Shaping a Minibinder Against a ToxN/AbiQ Family Toxin

A phenylalanine projecting from a loop, close to a helix rich in tyrosines, marked the binding site on this target, a ToxN/AbiQ family toxin from a type III toxin-antitoxin system of Erysipelotrichales. All structures and binding outcomes described here came from computation, and none was measured.

Target sequence: MKIHLKDNKIALYDIESDYRQYLFQYDFRVNLKLGRRFVGIIVGIEDYTYFIPLTSKPLRKNGKRRNPRTTVEIYNESHEIIAALLINNMIPVPQGVYKRIDINNDKYKDYLNNEYIYLKKQSTREEIERKN

Starting binder, a helical protein of 64 residues: MSDYEKKFKKFLKKALKKLEEKNPASAEKVKEEYEEAKKAPNEEDKEDSLNHLVQLIQFLLYIN

Co-folded model of the target and the binder:
């Protein structure tokens, strides 16, 4: 599995709730998070497009770090962890089910902008593409 | 076979029937991914792989 970032500049995306409900309707570990927006990035793997979710709870419940093989930690400019990309939770997406988030008009503008700033770094992009 | 995998196989049988009618190449891809998932080193990894396969199947049915 080889991840390719499709955009020259990374952007944050939201997934349509109808598609989320459809995709997870037969998930035997049903973790439908109805009413919560999925925020993440878009990547390519072979011929398909995937969405990798960001979580605002970057540490596990026990306070330990998540698996570094499948996680990319996101930090603010003060070097505090604020989010994580969950590579192992990526989902396939067709055209028309994800939309770019307009950060400047978003309720969580400051938080999303901190994620965006970190995700733009070349070192972060290289780390994402190294994940398998 | 675990209870999780038994539920998955029931889902797979129905899904493959639909997918083979719409796009045989996608059905073959799903079968290949299932054979790879069965090679998982433990039950937890296998269930993770099978869960991802459910999502792939739903995606393939969605676009076909």
């Amino acid at each position: 599995m080889k991840i390719h970032l499709k955009d020259n500049k990374i952007a944050l995306y939201d997934i349509e709730s109808d598609y989320r409900q459809y995709l997870f309707q037969y998930d035997f570990r049903v973790n439908l998070k109805l009413g919560r927006r999925f925020v993440g990035i878009i990547v390519g793997i072979e011929d398909y497009t995937y969405f990798i979710p960001l979580t605002s709870k970057p540490l596990r419940k026990n306070g330990k770090r998540r698996n570094p093989r499948t996680t990319v930690e996101i930090y603010n400019e003060s070097h505090e962890i604020i989010a994580a990309l969950l590579i192992n939770n990526m989902i396939p997406v067709p055209q028309g089910v994800y939309k770019r988030i307009d950060i400047n008009n978003d309720k969580y503008k400051d938080y999303l902008n901190n994620e965006y700033i970190y995700l733009k770094k070349q070192s972060t992009r290289e780390e994402i593409e190294r994940k398998n | 076979m675990s209870d999780y995998e038994k539920k998955f196989k029931k889902f797979l049988k129905k899904a493959l029937k639909k997918l083979e009618e719409k796009n045989p190449a996608s059905a073959e891809k799903v079968k290949e991914e299932y054979e790879e998932a069965k090679k998982a080193p433990n039950e937890e990894d296998k269930e993770d792989s099978l869960n991802h396969l459910v999502q792939l199947i739903q995606f393939l049915l969605y676009i076909n």

In the starting model, the binder's first helix lay against that phenylalanine, target F28, while its third helix ran across target Y22, Y26, R29, N88 and P92 to P94. Each step was made on the current lead, the best design up to that point, and compared with it. All mutations were in the binder.

Step 1. Q58G removed a third-helix side chain that lay against target Y22, L23 and Y26. The predicted grip on the target was thereby tightened, and the variant became the current lead. G58 kept only a backbone hydrogen bond to target Y22, while binder H52 gained packing with target N88. Removing bulk may have let the helix settle more favorably, although several contacts elsewhere were lost.

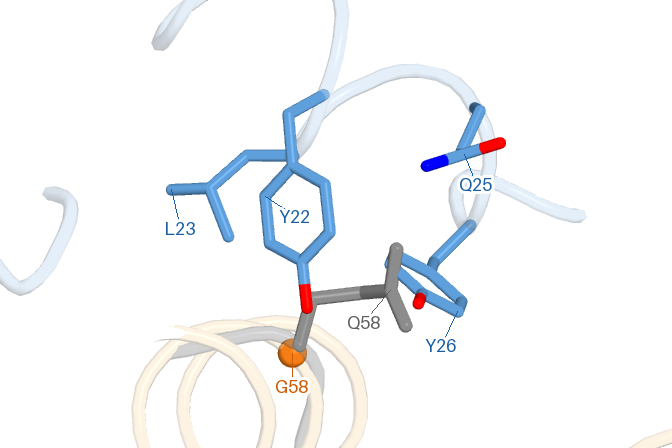
Q58G beside target Y22, L23 and Y26, with the old side chain in gray, the new residue in orange and target residues in blue. In every panel, a dashed line is a polar contact in that particular model; the discussion ignores those that don't recur across predictions.

Step 2. K18E+H52I+Q55Y+Y62P changed a position with no lasting target contact and residues touching, respectively, target N88, L23 and the Y19/Y22/P94 patch. The combination was a severe setback for predicted binding, and no reliable bound arrangement emerged. Proline could have disrupted the helix end, but no single mutation could be blamed.

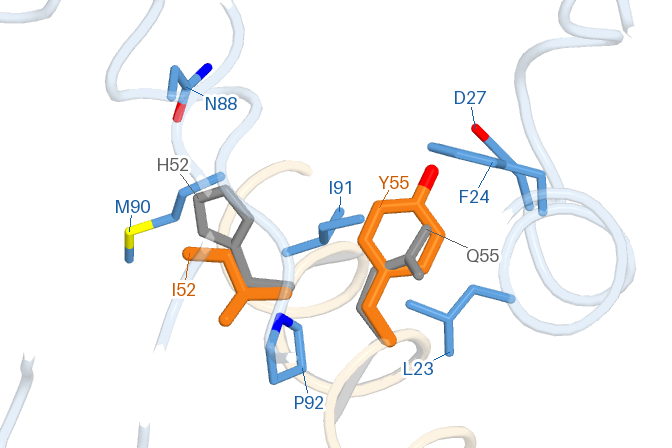
Q55Y and H52I, overlaid on the earlier pose, near target L23, D27, N88 and M90.

Step 3. Y4H+V54F+G58I+Y62F altered residues touching, respectively, target F28/R29, Y26/F28, the Y22 backbone contact and the Y19/Y22/P94 patch. The modelled interface was plausibly far less stable, and the binder could not be placed with confidence. Larger side chains at binder positions 54 and 58 may have crowded the target's tyrosine helix.

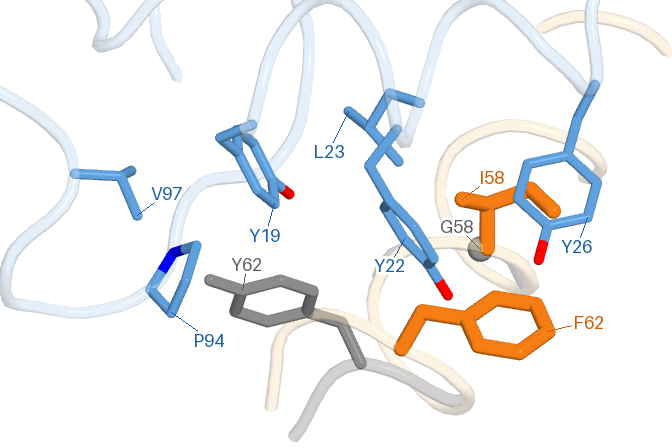
Y62F and G58I, overlaid on the earlier pose, near target Y19, Y22, Y26 and P94.

Step 4. N23D+H52L+V54Y+I63P replaced a loop residue away from the interface and residues contacting target N88, Y26/F28 and P94. Grafting these onto the current lead greatly loosened its predicted grip, leaving the docking uncertain. Another aromatic ring at binder position 54 and a helix-breaking proline were both possible causes.

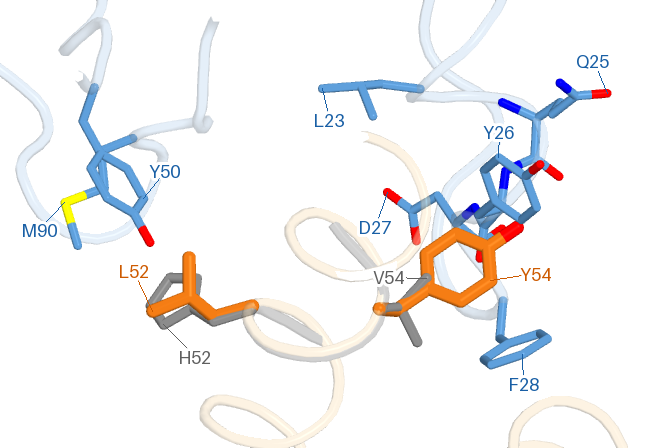
V54Y and H52L, overlaid on the earlier pose, near target Y26, F28 and M90.

Step 5. H52I exchanged a histidine that touched target N88 and hydrogen-bonded to its backbone. The binder's computed hold was thereby tightened, and the mutation was carried forward. I52 rested against target N88 and M90, and binder E44 formed a salt bridge with target R60. Nonpolar contact with methionine apparently outweighed the lost hydrogen bond, so H52I alone was unlikely to explain step 2.

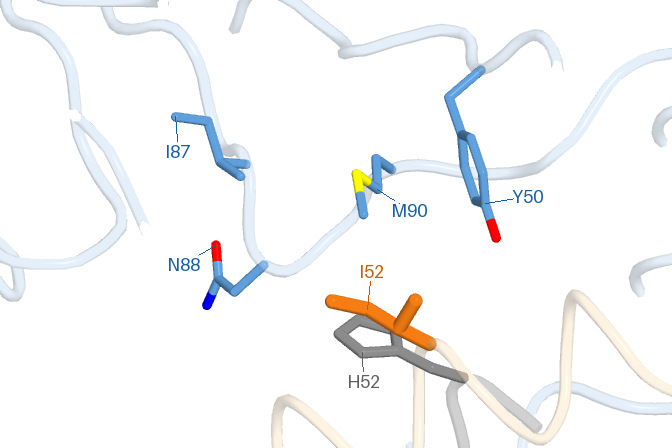
H52I beside target I87, N88 and M90.

Step 6. Y62W enlarged the ring that sat against target Y19, Y22 and P94. This was a setback for predicted binding, and Y62 stayed. W62 kept its contacts with both tyrosines but lost target P94, suggesting that the broader indole fitted this patch less well.

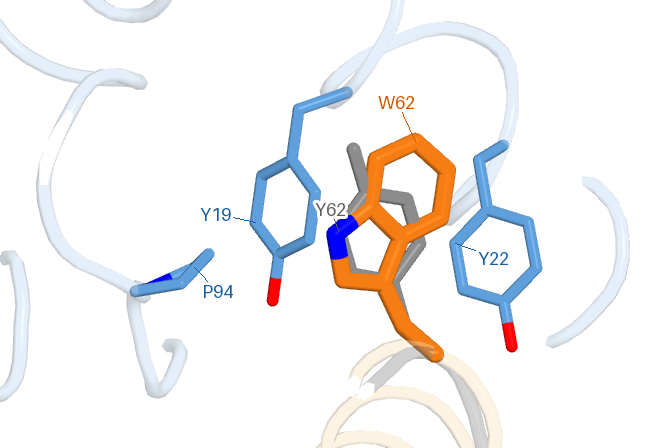
Y62W beside target Y19, Y22 and P94.

Step 7. N51A shortened a third-helix residue that leaned on target R29. The modelled interface was plausibly less stable, and the mutation was dropped. A51 only grazed the arginine, probably because a methyl group lacked the reach of the amide.

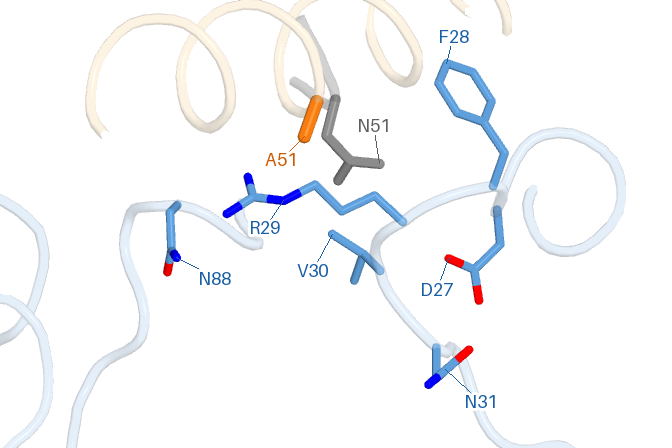
N51A beside target D27, F28 and R29.

Step 8. F59W replaced the phenylalanine nestled among target Y48, P92, V93 and P94. Adding it to the current lead sharply loosened the predicted grip. W59 lost target V93, and binder L56 and L60 lost their contacts with target P92 and Y48, respectively. The larger ring seemed to disturb a closely fitted hydrophobic cluster.

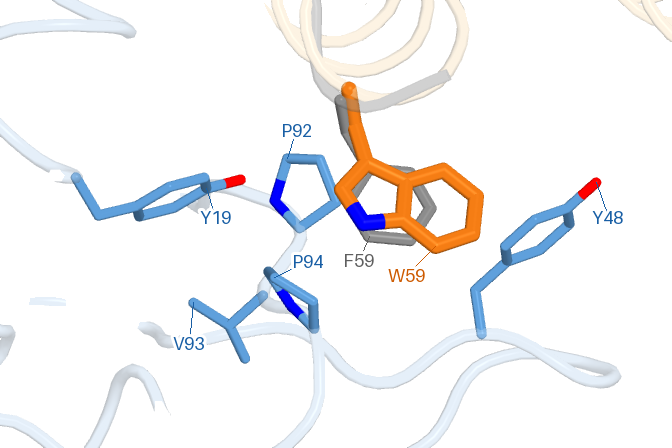
F59W among target Y48, P92, V93 and P94.

Step 9. N51Q lengthened the amide side chain touching target R29. The expected hold on the target was thereby loosened, and N51 remained. Q51 still touched the arginine, but links from binder E44 to target R60 and binder D45 to target N67 disappeared. The extra length may have shifted the helix without finding a new partner.

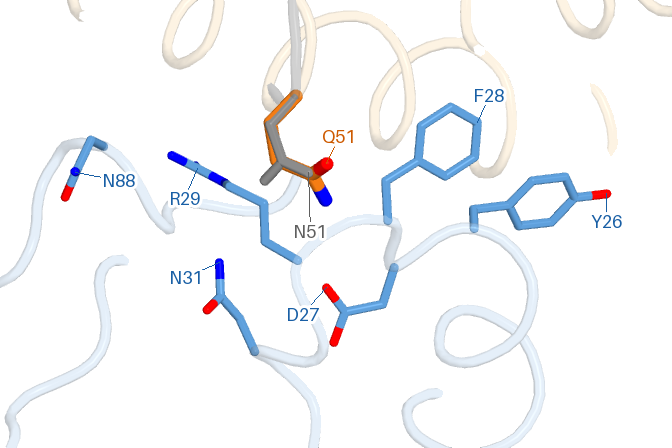
N51Q beside target Y26, F28 and R29.

Step 10. I52V+Q55M+G58I+F59K changed residues contacting, respectively, target N88/M90, Y26/I91, Y22 and the cluster around P92. This set was a major setback for predicted binding and gave no dependable complex. Placing charged lysine in a hydrophobic cluster was a likely cost, as was restoring bulk at binder position 58, though neither was isolated.

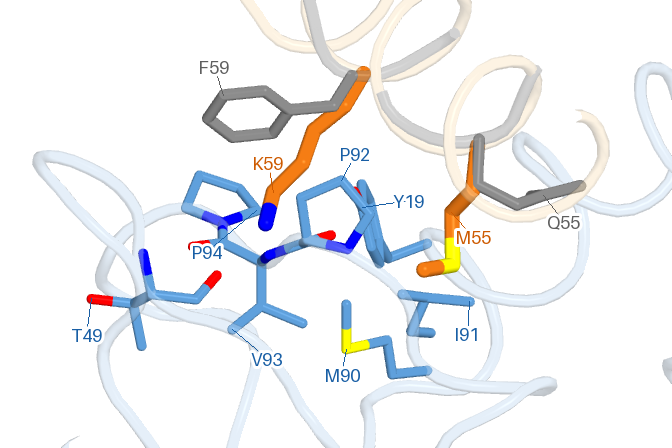
Q55M and F59K, overlaid on the earlier pose, near target I91, P92, V93 and P94.

Step 11. E47R+N51K+L60E+Y62L replaced two residues beside target R29, one on target Y48 and the ring on the Y19/Y22/P94 patch. The computed interface was plausibly much less stable, with no convincing bound position. Positive charges near an arginine could have repelled it, and the other mutations may have eroded hydrophobic packing.

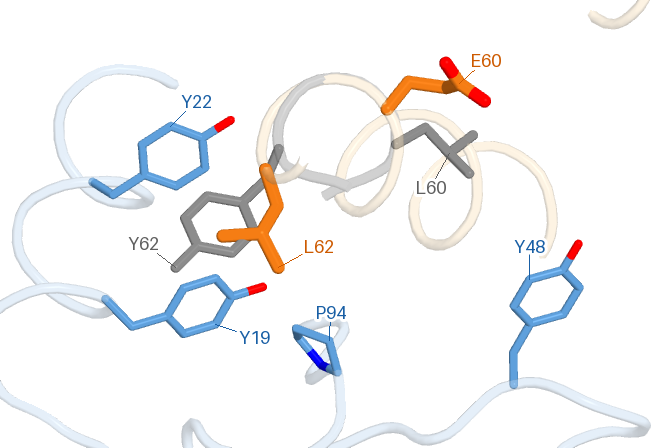
Y62L and L60E near target Y19, Y22, Y48 and P94.

Step 12. F11Y added a hydroxyl to a first-helix ring lying on target Y26 and F28. Grafted onto the current lead, it loosened the predicted grip and was not kept. Y11 retained those contacts, but binder L61 parted from target Y26. The hydroxyl may have been awkward in this aromatic cluster.

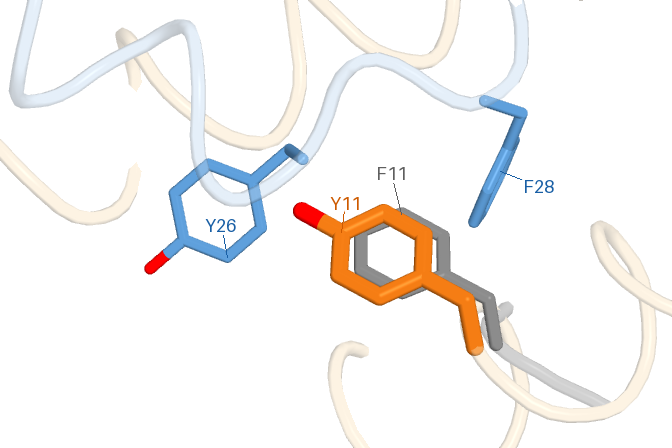
F11Y beside target Y26 and F28.

Step 13. K7R+E47L+N51W+I52E altered residues touching target F28, R29 (lightly for binder E47, more fully for N51) and N88/M90. The modelled grip was thereby greatly loosened. W51 hydrogen-bonded to target D27 and reached R29 and N89, but R7 and E52 made only glancing contact, L47 made none that lasted, and the links to target R60 and N67 vanished. Glutamate probably suited the M90 surface poorly, though its share was unknown.

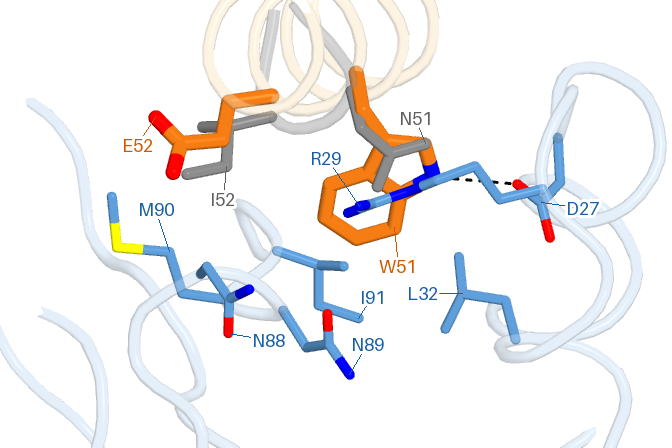
N51W and I52E near target D27, R29, N88 and M90.

Step 14. Y4F removed the hydroxyl from a first-helix ring resting on target F28 and R29. It was a roughly neutral change for predicted binding, and the current lead stood. F4 kept the same partners, implying that the ring mattered more than its hydroxyl.

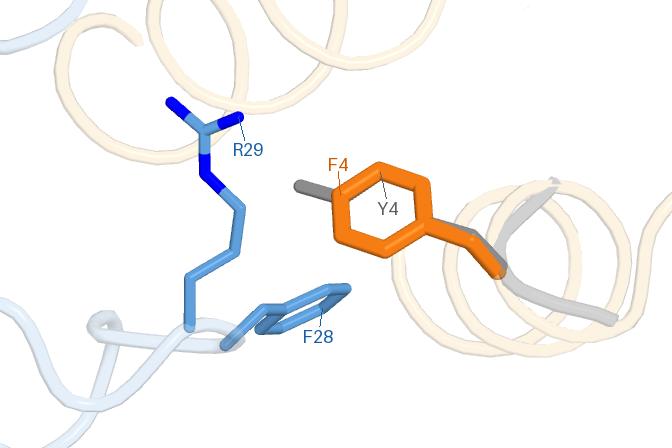
Y4F beside target F28 and R29.

Step 15. N51Q+V54A+Q55Y+L60F changed residues contacting, respectively, target R29, Y26/F28, Y26/I91 and Y48. The modelled interface was plausibly more stable, and this variant became the current lead. Q51 hydrogen-bonded to the backbone of target Y26, F28 and R29. Y55 spread across target Y26, D27, L32, I91 and P92 and hydrogen-bonded to D27, while F60 stayed on target Y48 and A54 largely withdrew. Since N51Q alone had lowered predicted binding, its neighbors probably enabled its new role, perhaps because alanine made room.

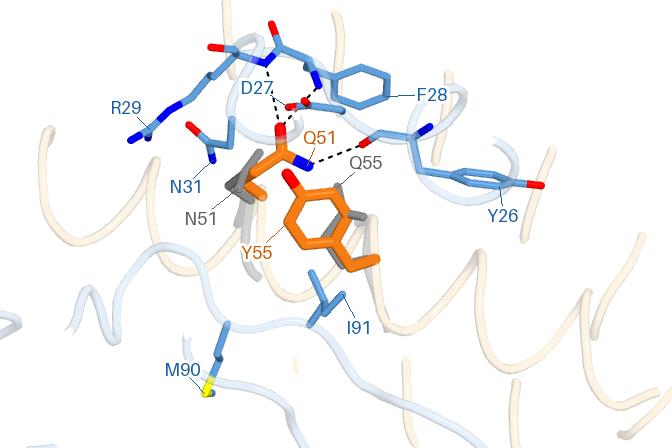
Q55Y and N51Q near target Y26, D27, F28, R29 and I91.

Step 16. S49A replaced a third-helix serine with no persistent target contact. It left the predicted grip essentially unchanged and was not adopted. A49 also stayed clear of the target, which probably explained the indifference.

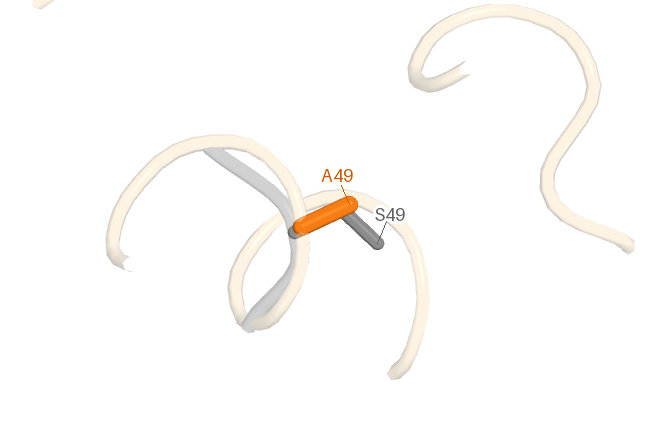
S49A, with no target residue close enough to be drawn.

Step 17. Q51L exchanged the amide bonded to the backbone of target Y26, F28 and R29 for a hydrocarbon. The predicted hold was thereby sharply loosened, and Q51 stayed. L51 merely rested on target D27, and binder Y55 lost target L32. Leucine could not supply those hydrogen bonds, which supported their importance in this setting.

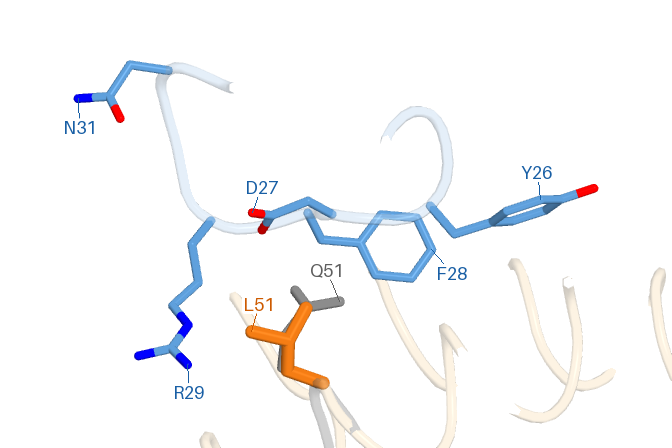
Q51L beside target Y26, D27, F28 and R29.

The best design was that of step 15, carrying N51Q+H52I+V54A+Q55Y+Q58G+L60F. Its predicted binding was far better than that of the starting binder, and its interface was modelled with confidence.

Final sequence: MSDYEKKFKKFLKKALKKLEEKNPASAEKVKEEYEEAKKAPNEEDKEDSLQILAYLIGFFLYIN

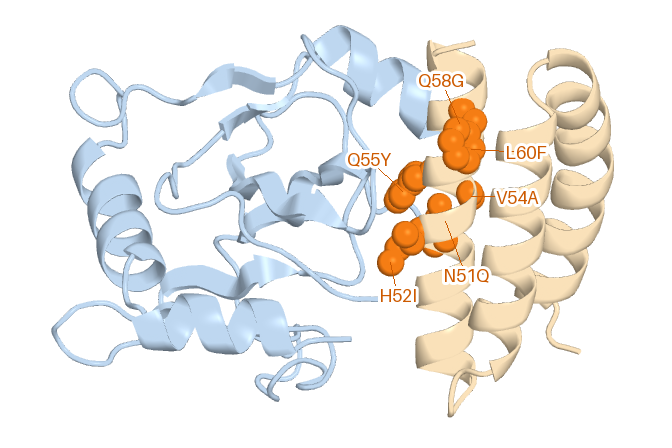
The final complex, with the target in pale blue, the binder in pale orange and side chains differing from the start as orange spheres.

For this target, the predictions favored aromatic rings of the right size: binder F59 against target Y48 and P92 to P94, binder Y62 against target Y19, Y22 and P94, and binder F11 against target Y26 and F28. Either tyrosine or phenylalanine served at binder position 4. They also favored nonpolar isoleucine at binder position 52, beside target M90, and glycine at 58, facing the tyrosine helix.

Glutamine at binder position 51 was favored for bonding to the target's loop backbone, but only in the company of binder A54, Y55 and F60. Acidic binder residues E44, D45 and D48 paired with target R60, R69 and R29, although they were never varied. The predictions argued against tryptophan at binder positions 59 and 62, tyrosine at 11, and alanine or leucine at 51. Less certainly, because these appeared only in combinations, they discouraged bulk at 54 and 58, proline near the end of the third helix, and charges on the hydrophobic face.